Side-chain replacements in a nanobody designed against a bacterial DUF86 protein

The target was a bacterial protein containing a DUF86 domain, and the sequence used may represent only one domain of it. Its site was largely helical, with a few loop residues, and combined a hydrophobic patch with charged and polar side chains. The binder was a nanobody (VHH) of 113 residues. All structures and outcomes were computed rather than measured, with the effect of each change deduced from how a structure prediction model rated the interface.

Target sequence: MLSPEDAVRLRHMLEATEKAMTFSKNRTRADLDTDEQLTLALTRLLEIIGEAAAAVSESVRNQDTGISWRAIIGTRNRLIHGYFDVDKDIIWKIISQDLPHLLAELRRRLA

Starting nanobody sequence: EVQLVESGGGVVQPGGSLRLSCVASRIKYGPPNMAWYRQTPGNQRDWLATILLFVGPKYADSVKGRFTVSRDNAKNTVYLQMNSLRPEDTALYYCRDEYSGYWGQGTLVTVSS

Modelled complex:
């Protein structure tokens, strides 16, 4: 059912999600204020997730309502447009609250 | 910090429908992880549904198929569409920002025969 190309794109999403969770392990929201390297890495990983999501075929995205494709892609667009106003609060909330659920959904599709 | 205000509660007959709203303010972006709960007198708050940003919503078995959560990010609002209401759905309904743990003040839903 899932094309090889779409499977690769889902794997890219999965790997970036895993890295973001690894990099944020044992970290706090306050760390984003003092660790620029962490902040840049997490922001880039969210962008990678969105880029990979945008490359998944429209047919898969339209059929798969368990993943919020428009929100994932839209978040990447907001991060890019907000170069001078990156919201560390929303980045941290996505990393800490959303990514664990997205990880589980991606793993199910690639199992 | 975040302020949550529920609205849309009221009195409805069994089988009827209501749509609750939860508006989030005092933050740039609405909370990604929002949930609905309800409480009857003398009982703890029961989880009903959760809406997330990157994945689809999740529901308690007691409301699955009858209740639907949705979000309008432009308005920082989360909705709970309640269909096929029963007298046992009578409760005070709350939204909660699951990140901060902050609650709204609640909106009363009464389903009376």
């Amino acid at each position: 059912m899932l094309s090889p190309e779409d499977a690769v794109r889902l794997r890219h999403m999965l790997e970036a999600t895993e890295k973001a969770m690894t990099f944020s392990k044992n970290r706090t929201r306050a760390d984003l204020d003092t660790d620029e390297q962490l902040t840049l890495a997490l922001t880039r990983l969210l962008e990678i997730i969105g880029e990979a999501a945008a490359a998944v075929s429209e047919s898969v995205r339209n059929q798969d309502t368990g993943i919020s494709w428009r929100a994932i892609i839209g978040t990447r667009n907001r991060l890019i447009h907000g170069y001078f106003d990156v919201d560390k609060d929303i980045i941290w909330k996505i990393i800490s609250q959303d990514l664990p659920h997205l990880l589980a959904e991606l793993r199910r599709r690639l199992a | 910090e975040v302020q949550l205000v529920e609205s849309g509660g009221g009195v409805v007959q069994p089988g009827g429908s209501l749509r609750l709203s939860c508006v989030a303010s005092r933050i740039k972006y609405g909370p990604p992880n929002m949930a609905w709960y309800r409480q009857t007198p003398g009982n703890q708050r029961d989880w009903l549904a959760t809406i997330l940003l990157f994945v689809g919503p999740k529901y308690a078995d007691s409301v699955k198929g009858r209740f639907t959560v949705s979000r309008d990010n432009a308005k920082n609002t989360v909705y709970l569409q309640m269909n096929s209401l029963r007298p046992e759905d009578t409760a005070l309904y709350y939204c909660r920002d699951e990140y901060s743990g902050y609650w709204g003040q609640g909106t009363l839903v009464t389903v009376s025969s």

Numbering runs sequentially along each chain and follows no antibody scheme. In the starting model, the binder's CDR2 lay across the target's hydrophobic patch around Ala71, Ile72 and Ile94, while CDR1 and CDR3 met the helix carrying Lys93 and Qln97's neighbours. Each step altered the working design, meaning the best found so far, and was compared with it.

The first step put glutamate in place of Lys28 and tyrosine in place of Asn33 in CDR1, with serine in place of Leu53 in CDR2. The variant greatly underperformed in silico and could not be placed reliably on the target. Lys28 had grazed the target's Asp85 and Asp87, Asn33 had hydrogen-bonded to Gln97, and Leu53 had rested against Ala71 and Ile94. Charge repulsion, crowding and lost hydrophobic contact were all plausible causes, but could not be separated.

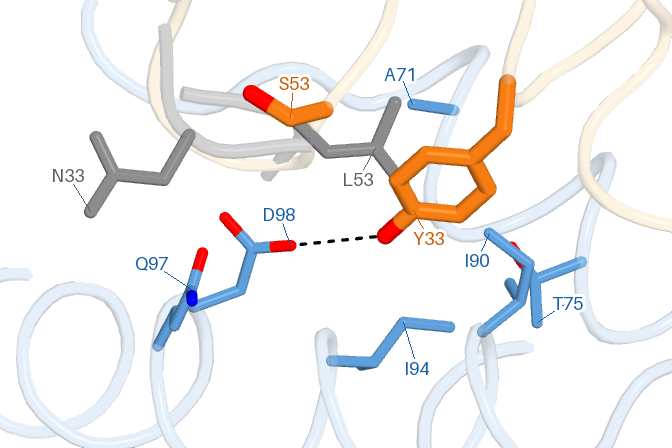
Serine in place of Leu53 and tyrosine in place of Asn33 near the target's Ala71, Ile94 and Gln97, with old side chains gray, new ones orange and target residues blue. These views use one predicted model apiece and draw its polar contacts as dashes; only those that persist from model to model count as bonds in the text.

With arginine in place of Phe54 in CDR2, predicted affinity was far lower, and no dependable binding geometry emerged. The phenylalanine had nestled among the target's Ala71, Ile72, Thr75, Ile94, Asp98 and Leu99, while its backbone hydrogen-bonded to Ser68 and Asp98. This mostly nonpolar pocket probably offered too little compensation for burying a charge.

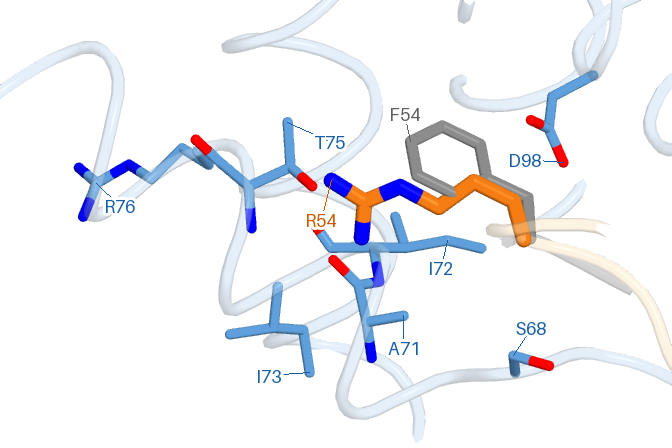
Arginine in place of Phe54, overlaid on the earlier design's pose, with the target's Ser68, Ala71, Ile72, Thr75 and Asp98.

The third step combined alanine in place of Pro32 in CDR1 with phenylalanine in place of Leu52 and tyrosine in place of Leu53 in CDR2. This variant outperformed the starting sequence in silico and became the working design. Ala32 gave up the proline's contacts with the target's Ile90 and Lys93. Phe52 retained His101 but not Asp98, and Tyr53 retained Ile94 but not Ala71. Meanwhile, the binder's Asn33 switched its hydrogen bond from Gln97 to Asp98. A charged partner may have strengthened that bond, although no single replacement could be credited.

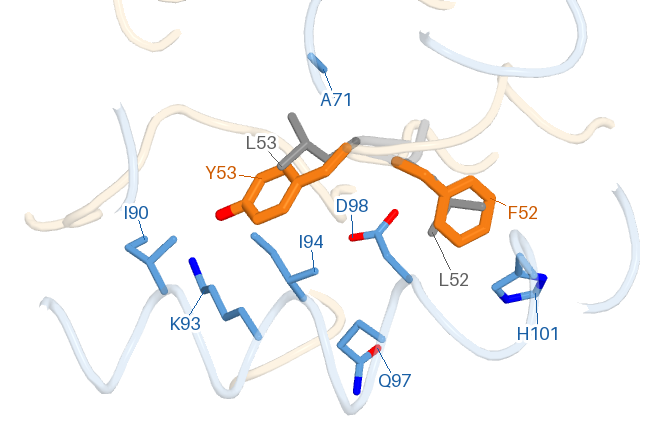
Tyrosine in place of Leu53 and phenylalanine in place of Leu52, with the target's Ala71, Ile94, Asp98 and His101.

Glutamine in place of Asn33 was expected to hurt, and was not kept. The asparagine's hydrogen bond to the target's Asp98 disappeared, and the glutamine simply leaned on Gln97. Both side chains end in an amide, so the extra methylene probably carried that group out of bonding position.

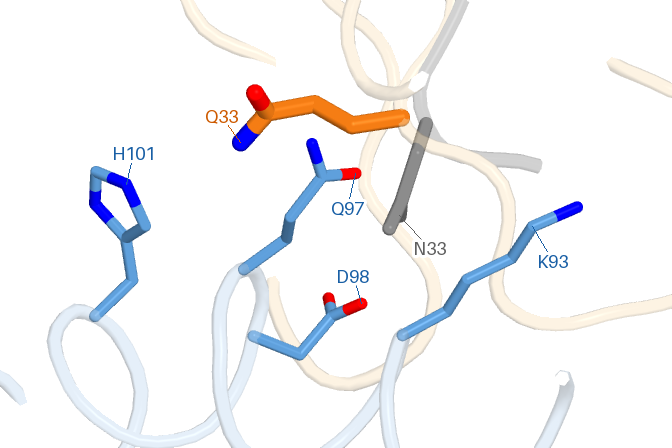
Glutamine in place of Asn33, with the target's Lys93, Gln97, Asp98 and His101.

The fifth step, glutamine in place of Phe54, gave what was expected to be a much weaker binder. As with arginine, the model found no convincing arrangement of the two chains. Since glutamine is neutral, charge alone could not account for both results. More likely, the pocket lined by the target's Ile72, Ile94 and Leu99 needed a large nonpolar occupant.

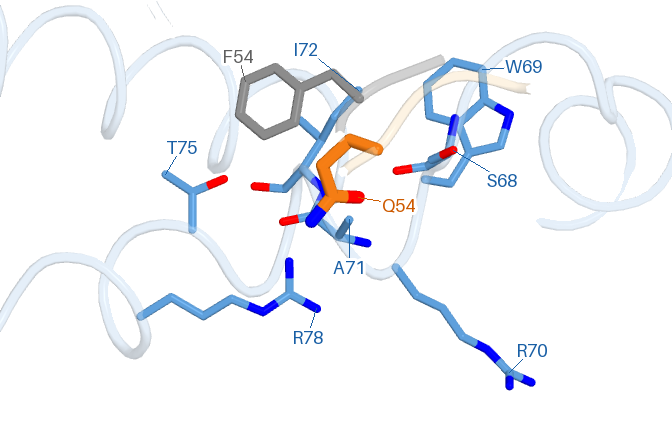
Glutamine in place of Phe54, overlaid on the earlier design's pose, with the target's Ser68, Ala71, Ile72 and Thr75.

Leucine in place of Tyr53, a return to the original residue, was predicted to be helpful and was carried forward. Leucine regained contact with the target's Ala71 while preserving the contact with Ile94 and the backbone hydrogen bond to Asp98. In CDR1, the backbone of Ala32 now hydrogen-bonded to the target's Lys93, and Asn33 settled against the same lysine. The smaller side chain apparently let both loops seat better, which suggested that the gain in the third step had come despite the tyrosine.

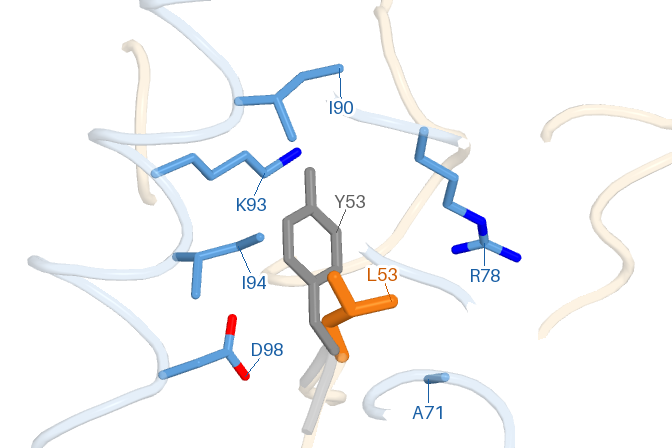
Leucine in place of Tyr53, with the target's Ala71, Lys93, Ile94 and Asp98.

In the seventh step, glutamine in place of Asn33 was tried on this updated background, and predicted affinity was much lower. Glutamine kept the contact with the target's Gln97 but lost that with Lys93 and the hydrogen bond to Asp98. The bond from Ala32 to Lys93 also went, as did a salt bridge from the binder's Lys58 to the target's Glu105. The longer side chain thus seemed to disturb the fit well beyond its own position.

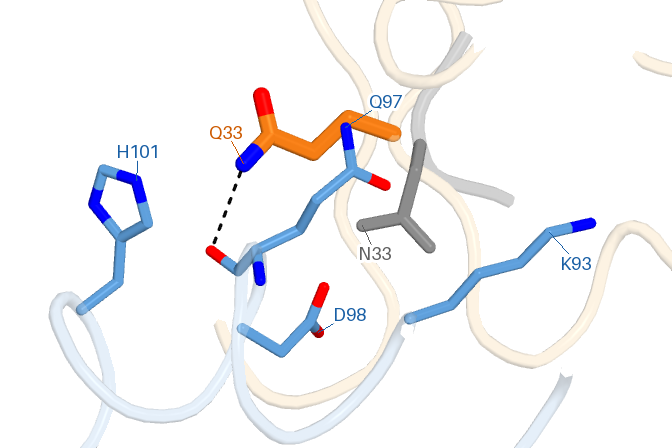
Glutamine in place of Asn33 in the design carrying Leu53, with the target's Lys93, Gln97 and Asp98.

Arginine in place of Ile27 in CDR1 was then combined with lysine in place of Leu53 and methionine in place of Phe54. The combination underperformed in silico and was set aside. Ile27 had only brushed the target's Lys93, and arginine found no lasting partner. Lys53 lost Ile94 and the backbone bond to Asp98, while Met54 held its backbone bond to Ser68 but lay against only Ile72 and Asp98. New CDR1 backbone bonds to Lys93 and Gln97 appeared, but Asn33 lost its bond to Asp98. Thinner hydrophobic packing was a likely cause, though no replacement was isolated.

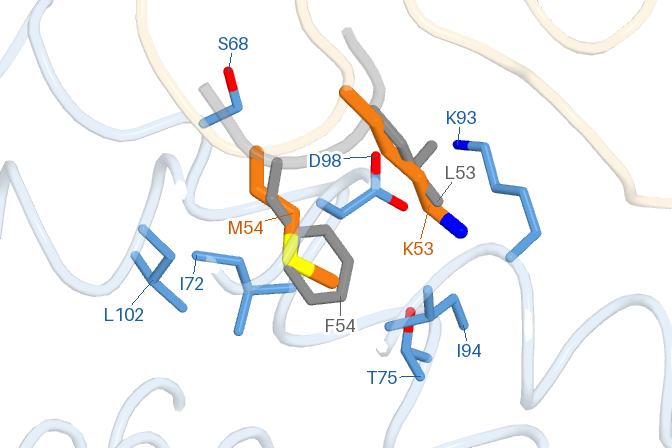
Methionine in place of Phe54 and lysine in place of Leu53, with the target's Ser68, Ile72, Ile94 and Asp98.

The ninth step introduced leucine in place of Ala32, proline in place of Phe52 and alanine in place of Gly56. Together they were predicted to be harmful, and the working design stood. Leu32 touched the target's Arg78 and Ile90 but lacked the backbone bond to Lys93. Pro52 lost the contact with His101 and scarcely reached Asp98, whereas Ala56 preserved CDR2's backbone hydrogen bond to Gly66. Some packing was gained elsewhere, but Asn33 drew away from Lys93 and Gln97, and the binder's Lys28 lost a salt bridge to Asp89.

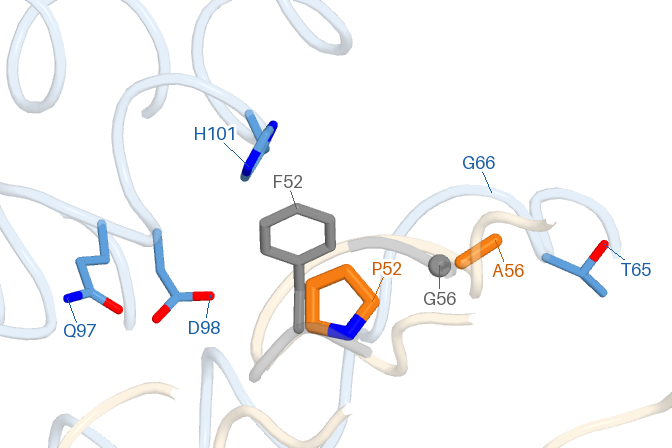
Alanine in place of Gly56 and proline in place of Phe52, with the target's Gly66, Asp98 and His101.

On its own, leucine in place of Ala32 was predicted to be harmless but no real improvement, so alanine stayed. Packing against the target's Lys93 replaced the backbone bond to it, and the target's Asp89 exchanged its salt bridge with Lys28 for a hydrogen bond with the binder's Tyr99. These trades appeared to cancel, pointing to Pro52, Ala56 or the combination as the source of the preceding loss.

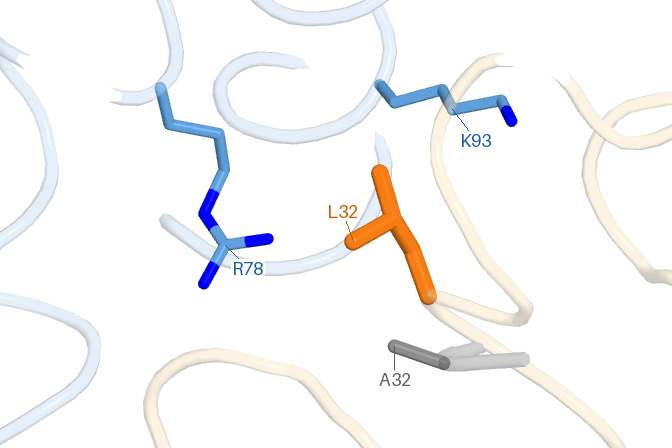
Leucine in place of Ala32, with the target's Arg78 and Lys93.

Tyrosine in place of Val55 in CDR2 was expected to hurt severely. The valine had fitted against the target's His101 and Leu102, whereas the variant had no well-defined position on the target. A bulky ring may have been too large for this spot, immediately beside the buried Phe54.

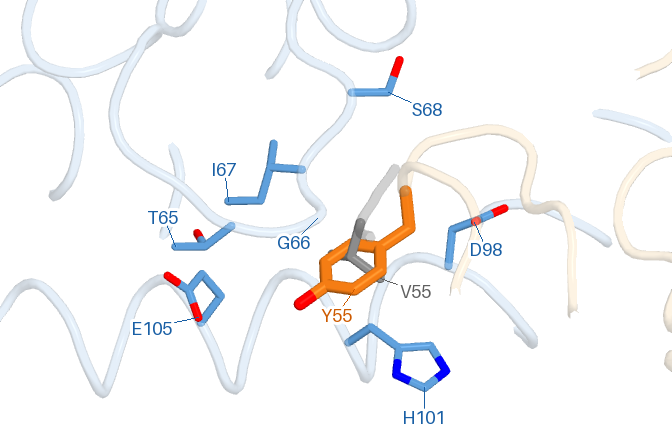
Tyrosine in place of Val55, with the target's Gly66, Ser68, His101 and Glu105.

With isoleucine in place of Tyr99 in CDR3, the nanobody was expected to be a far weaker binder. Tyrosine had lain against the target's Trp92, Lys93 and Gln97, and isoleucine no longer reached Trp92. The binder's Ala32 also lost its bond to Lys93, and Phe54 its contact with Ala71. Hydrophobic character alone seemed a poor substitute for the ring's length and flat face.

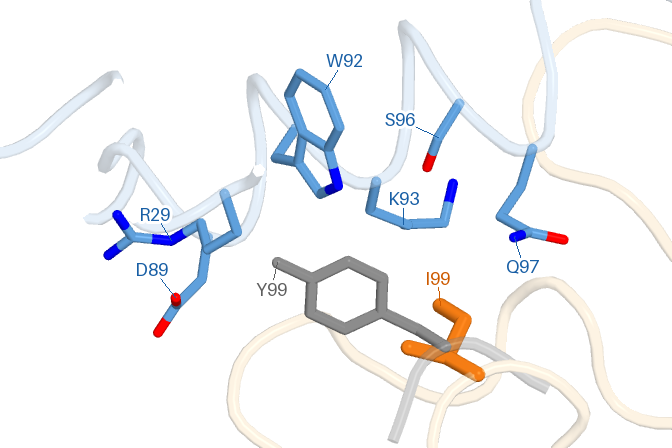
Isoleucine in place of Tyr99, with the target's Trp92, Lys93 and Gln97.

The thirteenth step, lysine in place of Val55, underperformed by a wide margin in silico and yielded no trustworthy complex. Although the target's Asp98 and Glu105 were nearby, a positive charge evidently did not make up for valine's fit against His101 and Leu102. Taken with the tyrosine result, this suggested a preference for a compact nonpolar side chain.

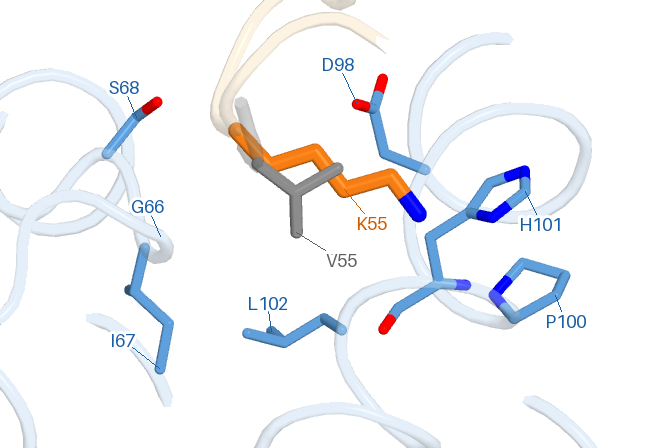
Lysine in place of Val55, overlaid on the earlier design's pose, with the target's Asp98, His101 and Leu102.

Predicted affinity was lower with threonine in place of Tyr99, and the tyrosine was retained. Threonine touched the target's Lys93 and formed a hydrogen bond to Gln97 but, like isoleucine, fell short of Trp92. The new bond may explain why the penalty was milder than with isoleucine.

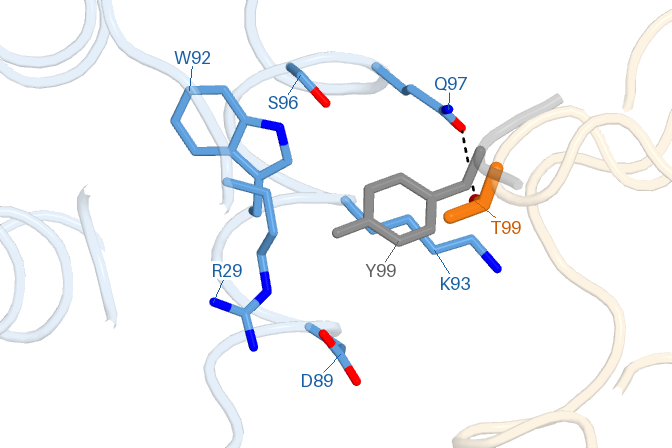
Threonine in place of Tyr99, with the target's Trp92, Lys93 and Gln97.

Aspartate in place of Ala32 was expected to help, and it entered the working design. Where alanine had offered only a backbone bond to the target's Lys93, the carboxylate formed salt bridges with both Arg78 and Lys93. The binder's Asn33 went from touching Lys93 to hydrogen-bonding with it, and Phe54 gained contact with Leu102. Since leucine here had made little difference, the benefit probably came from complementary charge rather than added bulk.

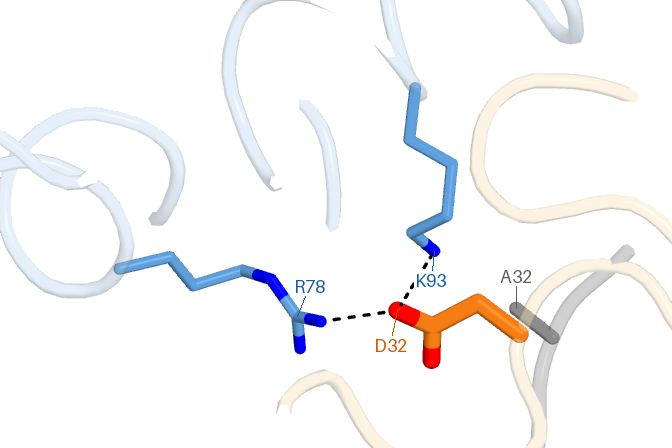
Aspartate in place of Ala32, with the target's Arg78 and Lys93.

In the sixteenth step, asparagine in place of the binder's Glu98 in CDR3 was predicted to be harmful and was not adopted. Both residues made only marginal contact with the target's Gln97, so direct contacts did not explain the result. However, the binder's Asn33 lost its hydrogen bonds to Lys93 and Asp98 and its contact with Gln97. The glutamate may therefore have helped to position CDR1.

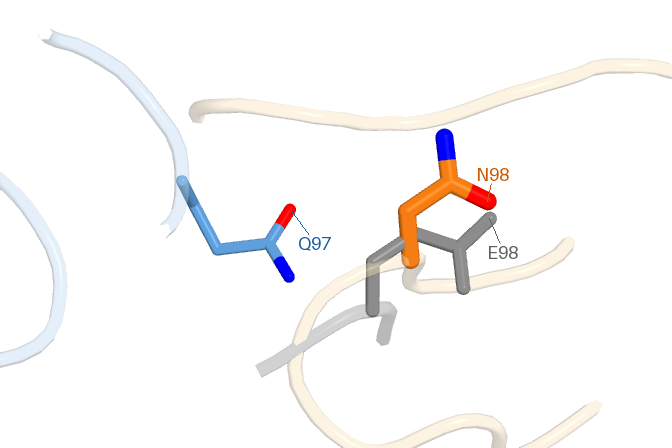
Asparagine in place of the binder's Glu98, with the target's Gln97.

Threonine in place of Tyr99, repeated with Asp32 present, again underperformed in silico. This time threonine touched only the target's Lys93, without the bond to Gln97. Contacts from the binder's Asn33 to Gln97, Leu53 to Ile94 and Lys58 to His101 were also lost. The new salt bridges had apparently not removed the need for the aromatic ring.

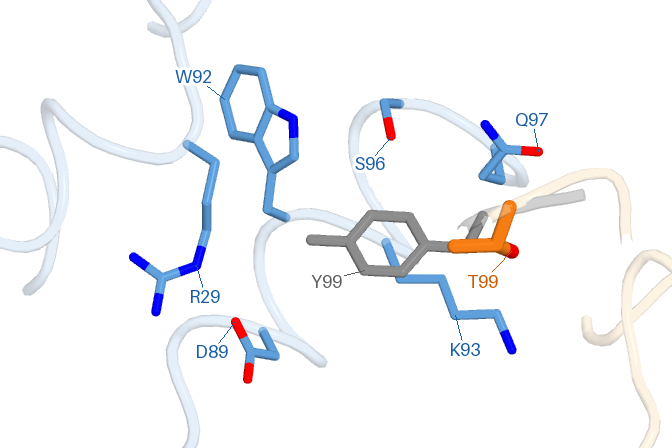
Threonine in place of Tyr99 in the design carrying Asp32, with the target's Trp92, Lys93 and Gln97.

The best design overall was the one from the fifteenth step. It differed from the start only by aspartate in place of Pro32 and phenylalanine in place of Leu52, yet it far outperformed the start in silico, and its interface was modelled with confidence.

Final nanobody sequence: EVQLVESGGGVVQPGGSLRLSCVASRIKYGPDNMAWYRQTPGNQRDWLATIFLFVGPKYADSVKGRFTVSRDNAKNTVYLQMNSLRPEDTALYYCRDEYSGYWGQGTLVTVSS

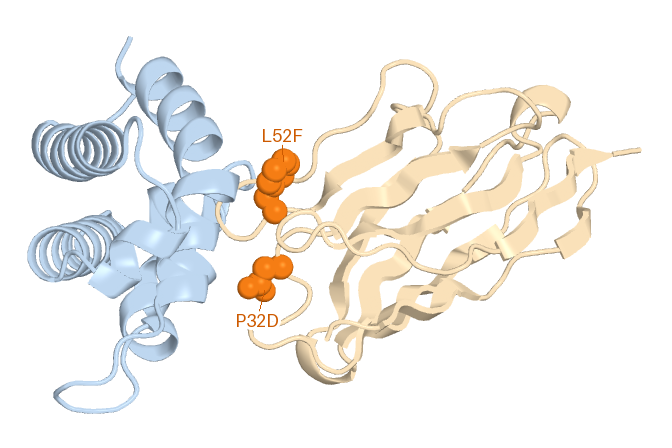
The whole final complex, with the target pale blue, the binder pale orange and side chains that differ from the start as orange spheres.

The predictions favored a hydrophobic CDR2 at the center of the interface. Phe54 filled the target's pocket around Ile72, Ile94 and Leu99, Leu53 covered Ala71 and Ile94, and a compact Val55 met His101 and Leu102, with backbone hydrogen bonds to Gly66, Ser68 and Asp98 securing the loop. Phe52 rested on the target's His101, though it was never tested alone. Around this core they favored an acidic residue at binder position 32 between the target's Arg78 and Lys93, a short amide at 33 bonding to Lys93 and Asp98, and an aromatic ring at 99 reaching Trp92, with the binder's Glu98 left intact. They argued against polar or charged side chains at binder position 54, long or bulky ones at 55, tyrosine at 53, a longer amide at 33 and small branched residues at 99.